Mutating a nanobody against an MGMT family protein

The target was an MGMT family protein from the DPANN group, possibly a single domain of it.

Target sequence: MAFNEKIWELCKKIPRGRVMTYKLLAEAAGTKAYRAVGNAMNKNPNGLLVCGYGKDMVPCHRVVDSSGHLRGFAHGLNAKARLLRMEGIGIKEDRVVNFKMVTYRFTRKLRKK

Starting nanobody, numbered sequentially along the chain: QVQLVESGGGMVQPGGSLRLSCAASGFTFSNYFMSWVRRAPGKGPEWVSTIFDDGSGTYYADSVKGRFTISRDNAKNTLYLQMNSLKPEDTALYYCARLGYDPSTREPLNHWGQGTQVTVSS

A model of the two together, with the target as the first chain:
């Protein structure tokens, strides 16, 4: 599986209403190549604006930097902010509101309660 | 209750133009990105275009770029698709769809009406 496709498959697992960081996504893929992960997000052919919700959608709009800053998006930060707000995530000045509360981490166990 | 009602379809010759409309009701139209999706005979749905809630951003499938223009009038709760330089492969039922999520429960592209038929033939 090519690098971008591996990143996109992991990205699909980020739940609606949550965000992940480029660092966390890279770590889940077994790499420290954070710039390459960002490039994969920019090259996503199946973003929400294009294919809507569904099993093929890769939610690259849900990936932000480690400080909660939106950083970049293939369709511009205004679109990224609006997609996140539509999913119930607050955005102020290009940063995720309540960032720590909405940050998702991959887990080996089902979340209790 | 969410309703989306498409109109403006018809039969045209190749190279012709049509303008589709979608009347929206039952939700706050200006809060949602909107899309056009089409279904050609014997095929599944194909995304055509998406527009931001305020109209400031527009996106198109490669097959329609340069020929189709999506727009909206939030005061009239209406979505539009201007289709120019129509080709036989544009023949399809055209549906408008809401791109959105409600905290209670929302399905993407689950609210479309009966569609409006566009037929492009000599």
């Amino acid at each position: 599986m090519a690098f971008n496709e591996k990143i996109w498959e992991l990205c699909k697992k980020i739940p609606r209403g949550r965000v992940m960081t480029y660092k966390l996504l890279a770590e889940a893929a077994g790499t420290k190549a954070y710039r390459a992960v960002g490039n994969a997000m920019n090259k996503n052919p199946n973003g929400l604006l294009v294919c809507g919700y569904g099993k093929d959608m890769v939610p690259c709009h849900r990936v932000v930097d480690s400080s909660g800053h939106l950083r970049g998006f293939a369709h511009g930060l205004n679109a990224k902010a609006r997609l996140l707000r539509m999913e119930g995530i607050g955005i102020k000045e290009d940063r995720v509101v309540n960032f720590k509360m909405v940050t998702y981490r991959f887990t080996r166990k089902l979340r209790k309660k | 209750q969410v309703q989306l009602v498409e109109s403006g379809g018809g039969m045209v010759q190749p190279g012709g133009s049509l303008r589709l409309s979608c009347a929206a009701s039952g939700f706050t139209f200006s809060n949602y990105f909107m899309s056009w999706v089409r279904r050609a005979p014997g095929k599944g749905p194909e995304w055509v275009s998406t527009i931001f809630d305020d109209g400031s951003g527009t996106y198109y499938a490669d097959s329609v770029k340069g020929r189709f223009t999506i727009s909206r009038d939030n005061a009239k709760n209406t979505l539009y698709l201007q289709m120019n330089s129509l080709k036989p492969e544009d023949t399809a039922l055209y549906y408008c769809a809401r791109l959105g999520y409600d905290p209670s429960t929302r399905e993407p592209l689950n609210h479309w009406g009966q569609g409006t038929q566009v037929t492009v033939s000599s």

All structures and effects on binding described here were computed, not measured.

The first design carried F33H in CDR1, which sharply lowered predicted affinity. Phe33 had rested against the target's Leu49, Arg82 and Leu83, whereas with histidine the nanobody could not be placed reliably. A smaller, more polar ring was probably a poor partner for the leucines.

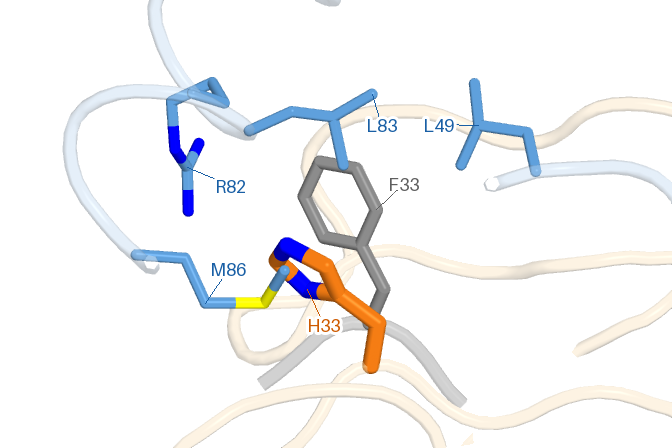
F33H near target Leu49, Arg82, Leu83 and Met86, with the old side chain gray, the new one orange and target residues blue. Throughout, dashed lines are the polar contacts of just the one model drawn; the discussion ignores those that don't recur across predictions.

The CDR2 pair T50I and Y59M, compared with the starting design, was predicted to reduce affinity greatly. Thr50 had hydrogen-bonded to the backbone of target Leu49, and Tyr59 had lain against target Leu49 and His75. Isoleucine lacks a hydroxyl and methionine a ring, but no dependable complex emerged to show which mattered.

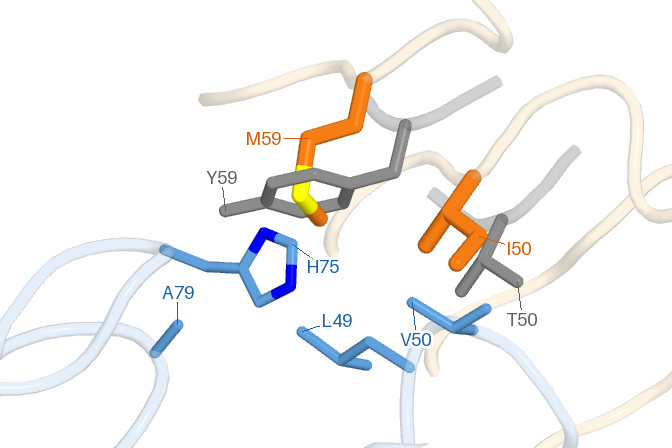
T50I and Y59M beside target Leu49, Val50, His75 and Ala79.

Modelled binding after L99I and R106G, both in CDR3, improved, and this design became the running best. Leu99 had touched target Leu48 and Leu49, while Ile99 met Tyr53 instead. Arg106 had made no lasting contact, and Gly106 grazed target Arg16. Elsewhere, binder Ser56 gained a hydrogen bond to target Arg82, and binder Phe33 traded target Leu49 and Arg82 for Met86. Either the repacking or the removal of a positive charge near Arg16 may have helped.

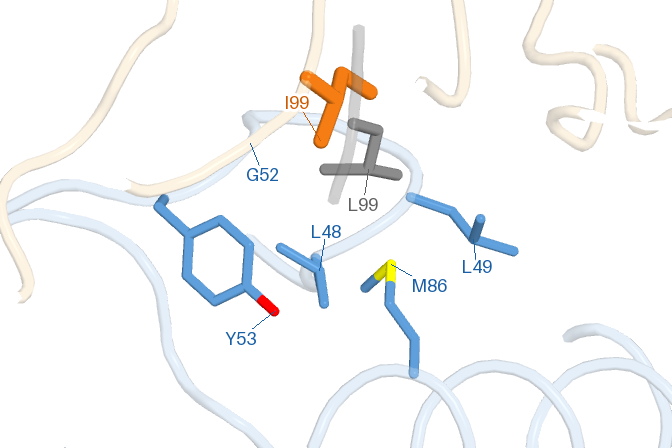
L99I among target Leu48, Leu49, Gly52 and Tyr53.

The CDR2 mutation F52S steeply lowered computed affinity. Phe52 had covered Ala79 and Arg82 on a target helix, and the serine variant had no convincing bound position. Serine was presumably too small and polar to replace the ring.

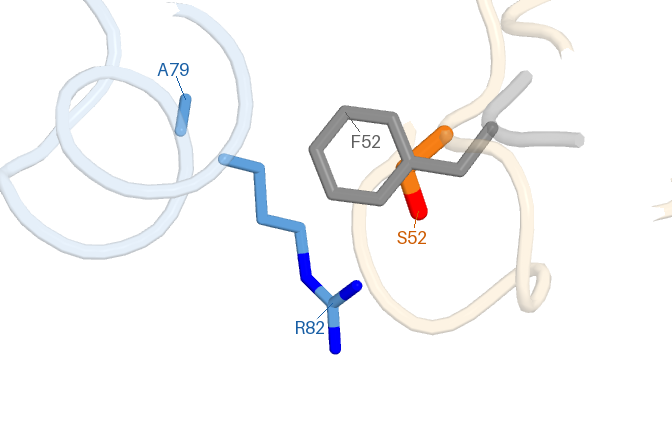
F52S beside target Ala79 and Arg82.

N110L in CDR3, compared with the running best, was predicted to reduce affinity severely. Asn110 had hydrogen-bonded to the backbone of Tyr53 in a target loop. A leucine side chain cannot make that bond, which may be why no reliable complex was found.

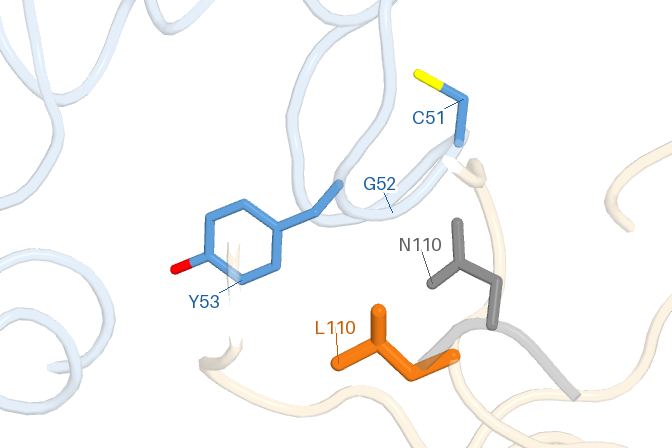
N110L beside target Cys51, Gly52 and Tyr53.

Predicted binding after the CDR3 mutations Y101W and N110Q deteriorated. Trp101 kept the tyrosine's contacts with target Arg16 and Tyr53, but Gln110 lost the backbone hydrogen bond and only brushed target Cys51, Gly52 and Tyr53. Binder Phe33 regained target Leu49, while binder Ser56 let go of Arg82. The longer amide may have fitted poorly, although its effect was not isolated.

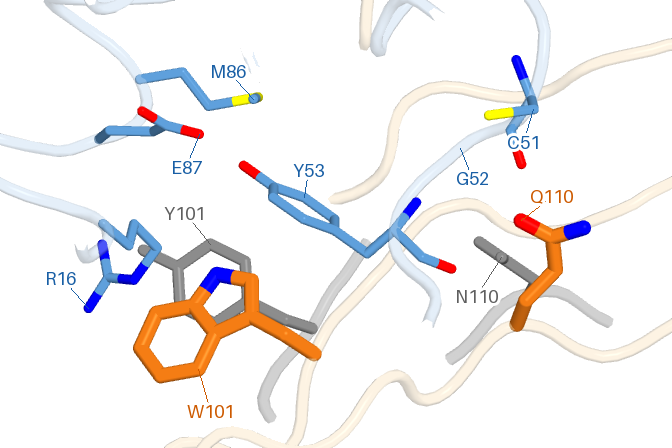
Y101W and N110Q with target Arg16, Cys51, Gly52 and Tyr53.

F33H, now made on the running best, again lowered expected affinity drastically. Here Phe33 had leaned on target Leu83 and Met86, and histidine once more left the binding position uncertain. The same result in two backgrounds suggested that this patch needed a hydrophobic partner.

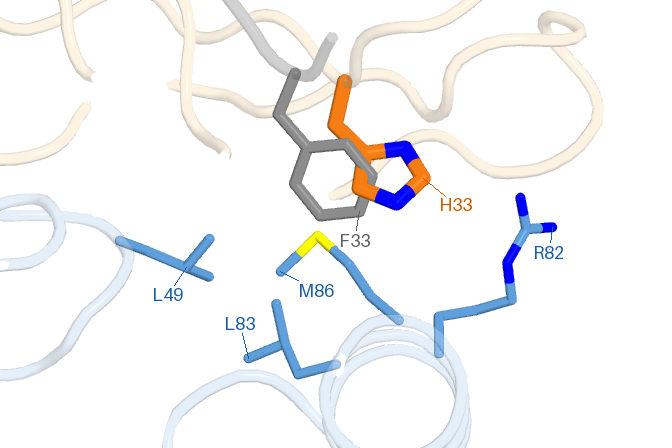
F33H facing target Leu49, Arg82, Leu83 and Met86.

F33W with Y59L was predicted to reduce affinity relative to the running best. Trp33 retained target Leu83 and Met86 and added Leu49 and Arg82. Leu59, however, kept only target Ala79, giving up the tyrosine's contacts with Leu49 and His75, and binder Trp47 and Thr50 lost hydrogen bonds to the Leu49 backbone. The larger ring's extra reach apparently did not offset these losses.

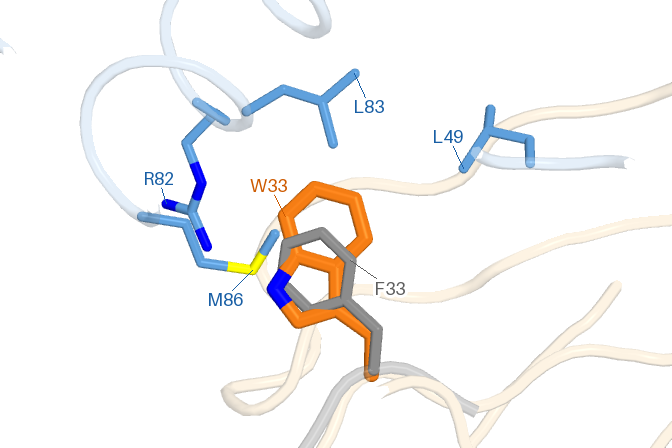
F33W facing target Leu49, Arg82, Leu83 and Met86.

Computed binding after F52Q and S56E in CDR2 deteriorated greatly. Phe52 had packed against target Ala79 and Arg82, and Ser56 had hydrogen-bonded to that arginine. Glutamate could in principle pair with it, but no trustworthy complex resulted. As with F52S, loss of the ring was a plausible cause.

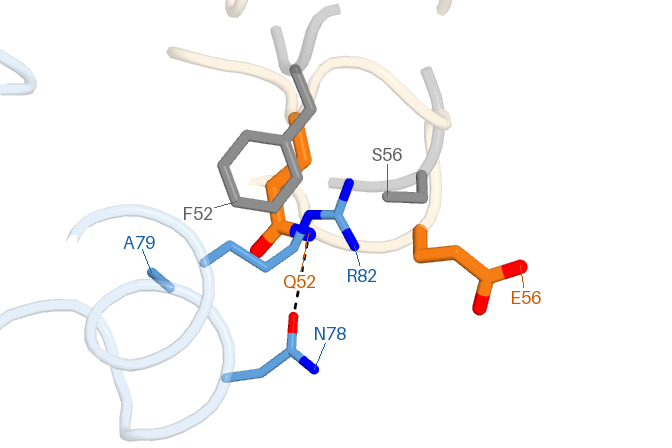
F52Q and S56E near target Asn78, Ala79 and Arg82.

M34D in CDR1 raised predicted affinity substantially and joined L99I and R106G in the running best. Neither Met34 nor Asp34 made steady contact with the target. Binder Phe33 gained target Leu48 and Leu49, and binder Phe52 gained Leu83. Meanwhile, target Leu49 lost its backbone hydrogen bonds to binder Trp47 and Thr50 and its contact with Tyr59. Residue 34 usually points into a nanobody's core, so the mutation may have shifted the nearby rings indirectly, but the contacts did not establish a mechanism.

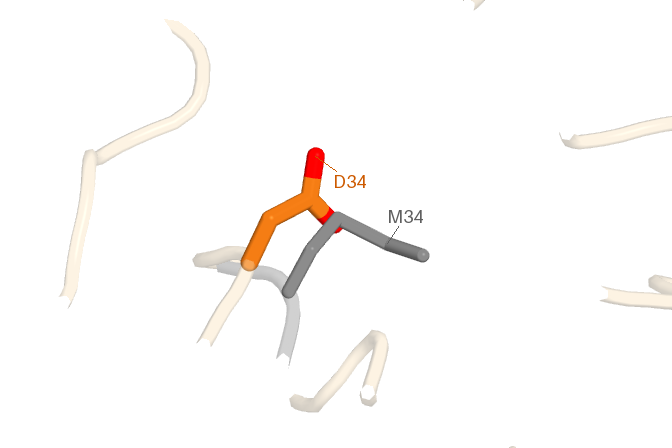
M34D, with no target residue close enough to be drawn.

G100S in CDR3, compared with the new running best, was predicted to preserve affinity and was not kept. Glycine and serine both merely skimmed target Tyr53, so the added hydroxyl seemed to find nothing useful to do.

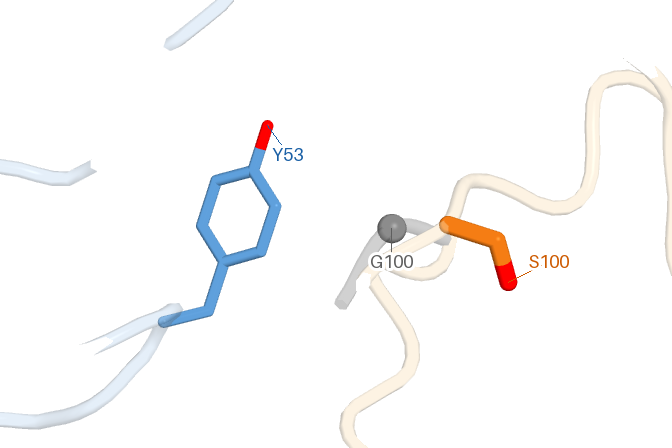
G100S beside target Tyr53.

Modelled binding after F52E and D54Y in CDR2 weakened. Phe52 had spanned target Arg82, Leu83 and Met86, whereas Glu52 held only Arg82, through packing and a salt bridge. Tyr54 gave up the aspartate's salt bridge to that arginine and found no other partner. Binder Phe33, Thr50 and Ser56 also lost contacts. The new charge pair apparently could not cover these losses.

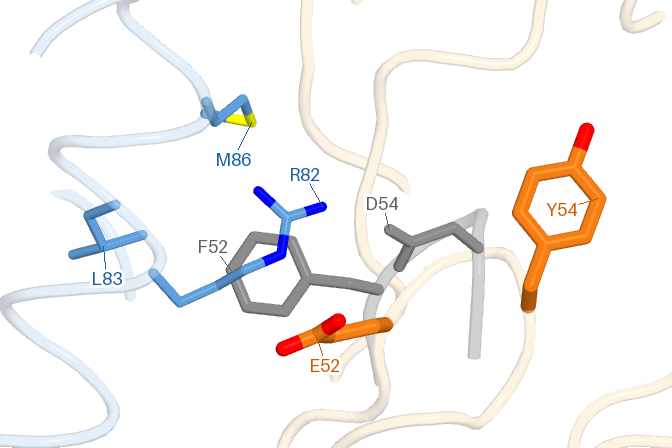
F52E and D54Y near target Arg82, Leu83 and Met86.

I99D left predicted affinity about unchanged, so Ile99 stayed. Like isoleucine, Asp99 lay against target Gly52 and Tyr53, and it added a hydrogen bond to the Tyr53 backbone. Binder Asn110 lost its own bond to that backbone, however, and binder Tyr101 lost one to target Met86. Gains and losses seemed to cancel.

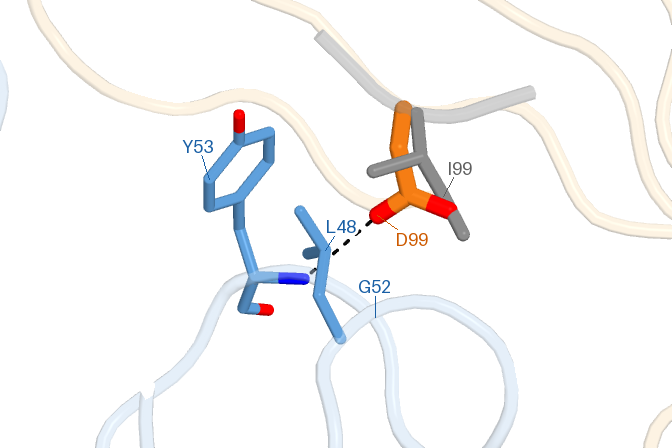
I99D beside target Leu48, Gly52 and Tyr53.

S35Y in CDR1 was expected to preserve the affinity of the running best and was not carried forward. Ser35 had scarcely reached target Leu49, while Tyr35 fitted against target Cys51 and Gly52 and hydrogen-bonded to their backbone. Binder Thr50 and Phe52 also gained contacts, but Trp47, Tyr59 and Tyr101 lost some, suggesting a rearrangement with little net benefit.

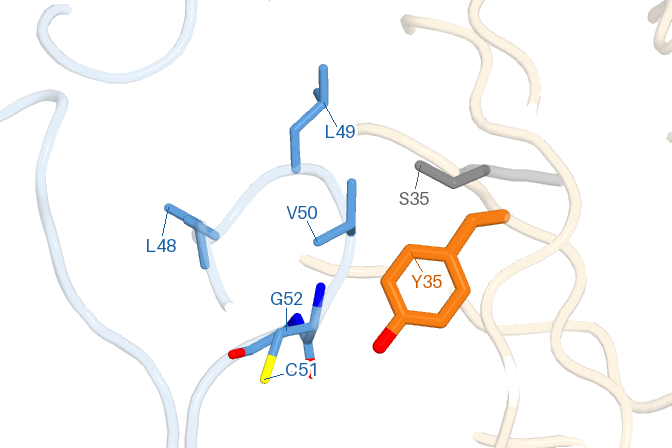
S35Y along the target stretch from Leu48 to Gly52.

Predicted binding after N110V declined. Asn110 had touched target Gly52 and bonded to the Tyr53 backbone, whereas Val110 simply rested on Tyr53. Among other shifts, binder Glu107 gained a salt bridge to target Arg16 and binder Tyr101 lost its bond to Met86. As with leucine, the missing hydrogen bond at position 110 was a likely cost.

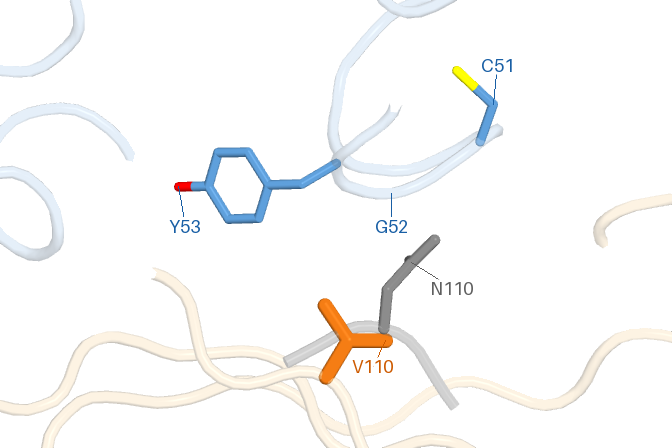
N110V beside target Cys51, Gly52 and Tyr53.

Together, F52L and N110D markedly lowered computed affinity. Leu52 reached target Ala79 in place of Arg82, Leu83 and Met86. Asp110 kept the bond to target Tyr53 but lost Gly52, and contacts shifted around binder Phe33, Trp47 and Thr50. Hydrophobicity alone may not have sufficed at position 52, though the new charge at 110 could also have been responsible.

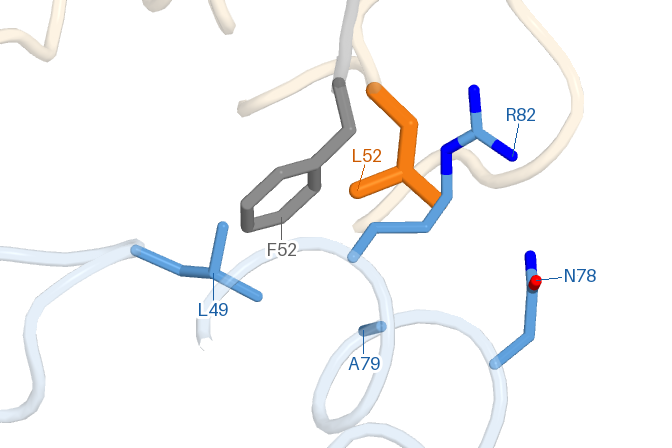
F52L near target Leu49, Asn78, Ala79 and Arg82, with the old binder laid onto the new pose.

D54Q with N110V, compared with the running best, was predicted to reduce affinity greatly. Neutral Gln54 only grazed target Arg82, where Asp54 had formed a salt bridge, and binder Ser56 lost its bond to that residue too. Val110 again touched target Tyr53 without a hydrogen bond. Because the drop exceeded that for N110V alone, the charge on Asp54 probably contributed.

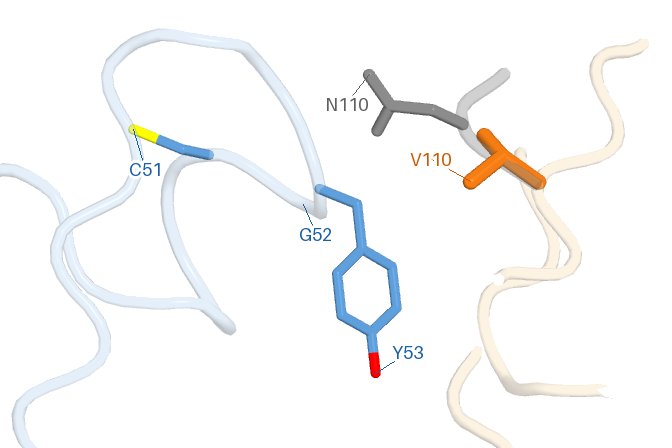
N110V with target Cys51, Gly52 and Tyr53.

Modelled binding after F33I and Y101D deteriorated sharply. Phe33 had contacted target Leu48, Leu49, Leu83 and Met86, of which Ile33 retained only Met86. Asp101 formed a salt bridge with target Arg16, replacing the tyrosine's packing there and its bond to the Met86 backbone. The loss of either aromatic side chain could have accounted for the fall.

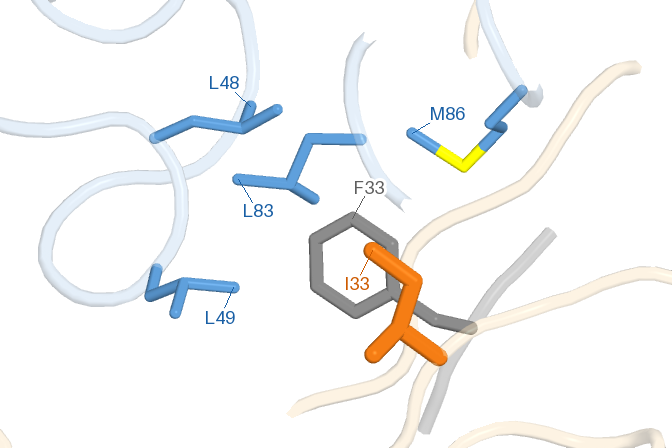
F33I facing target Leu48, Leu49, Leu83 and Met86.

F52E with Y59D lowered predicted affinity by a wide margin. Glu52 again paired with target Arg82 at the expense of Leu83 and Met86, while binder Asp53 lost its own salt bridge to Arg82. Tyr59 had covered target Asn78 and Ala79, but Asp59 only brushed His75 and Ala79. Adding acids to an already acidic loop probably sacrificed packing for little electrostatic return.

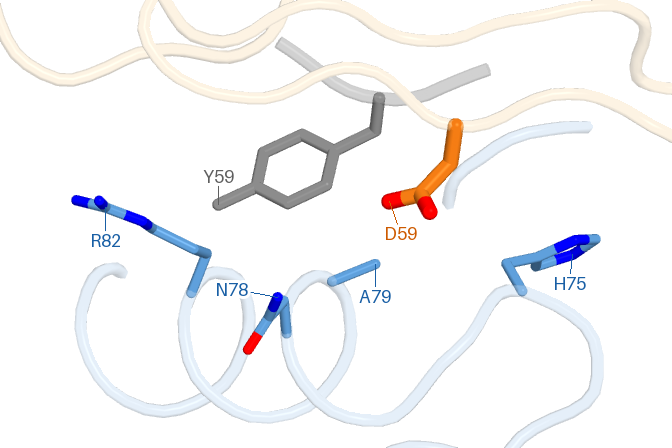
Y59D near target His75, Asn78, Ala79 and Arg82.

The best design overall carried M34D, L99I and R106G. It was predicted to bind far better than the starting nanobody, with moderate confidence in the modelled interface.

Final sequence: QVQLVESGGGMVQPGGSLRLSCAASGFTFSNYFDSWVRRAPGKGPEWVSTIFDDGSGTYYADSVKGRFTISRDNAKNTLYLQMNSLKPEDTALYYCARIGYDPSTGEPLNHWGQGTQVTVSS

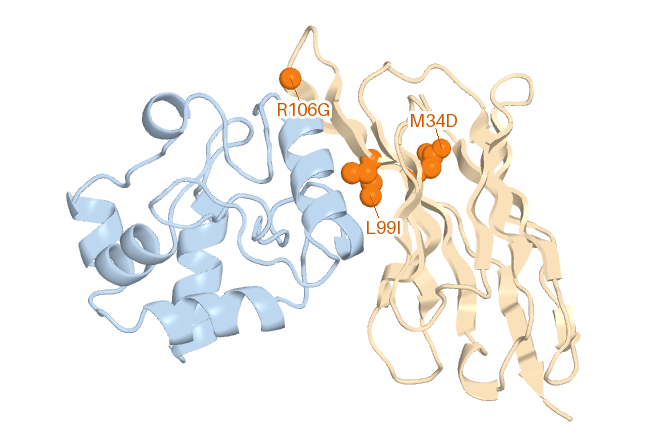
The final complex, with the target pale blue, the binder pale orange and the side chains changed by M34D, L99I and R106G as orange spheres.

Against this target, the predictions favored phenylalanine at binder positions 33 and 52, together covering the hydrophobic surface of target Leu48, Leu49, Leu83 and Met86. They favored meeting target Arg82 with the binder's acidic Asp53 and Asp54 and the hydroxyl of Ser56, and meeting the backbone of target Tyr53 with the short amide of Asn110. Binder Tyr59 and Tyr101 added aromatic packing, although neither was mutated alone. Asp34 was favored without direct contact, and Ile99 with Gly106 as a pair, while positions 35, 99 and 100 tolerated some variety.

The predictions disfavored smaller or polar replacements for the binder's Phe33 and Phe52, aliphatic side chains at 110, and designs that gained a salt bridge by giving up aromatic packing.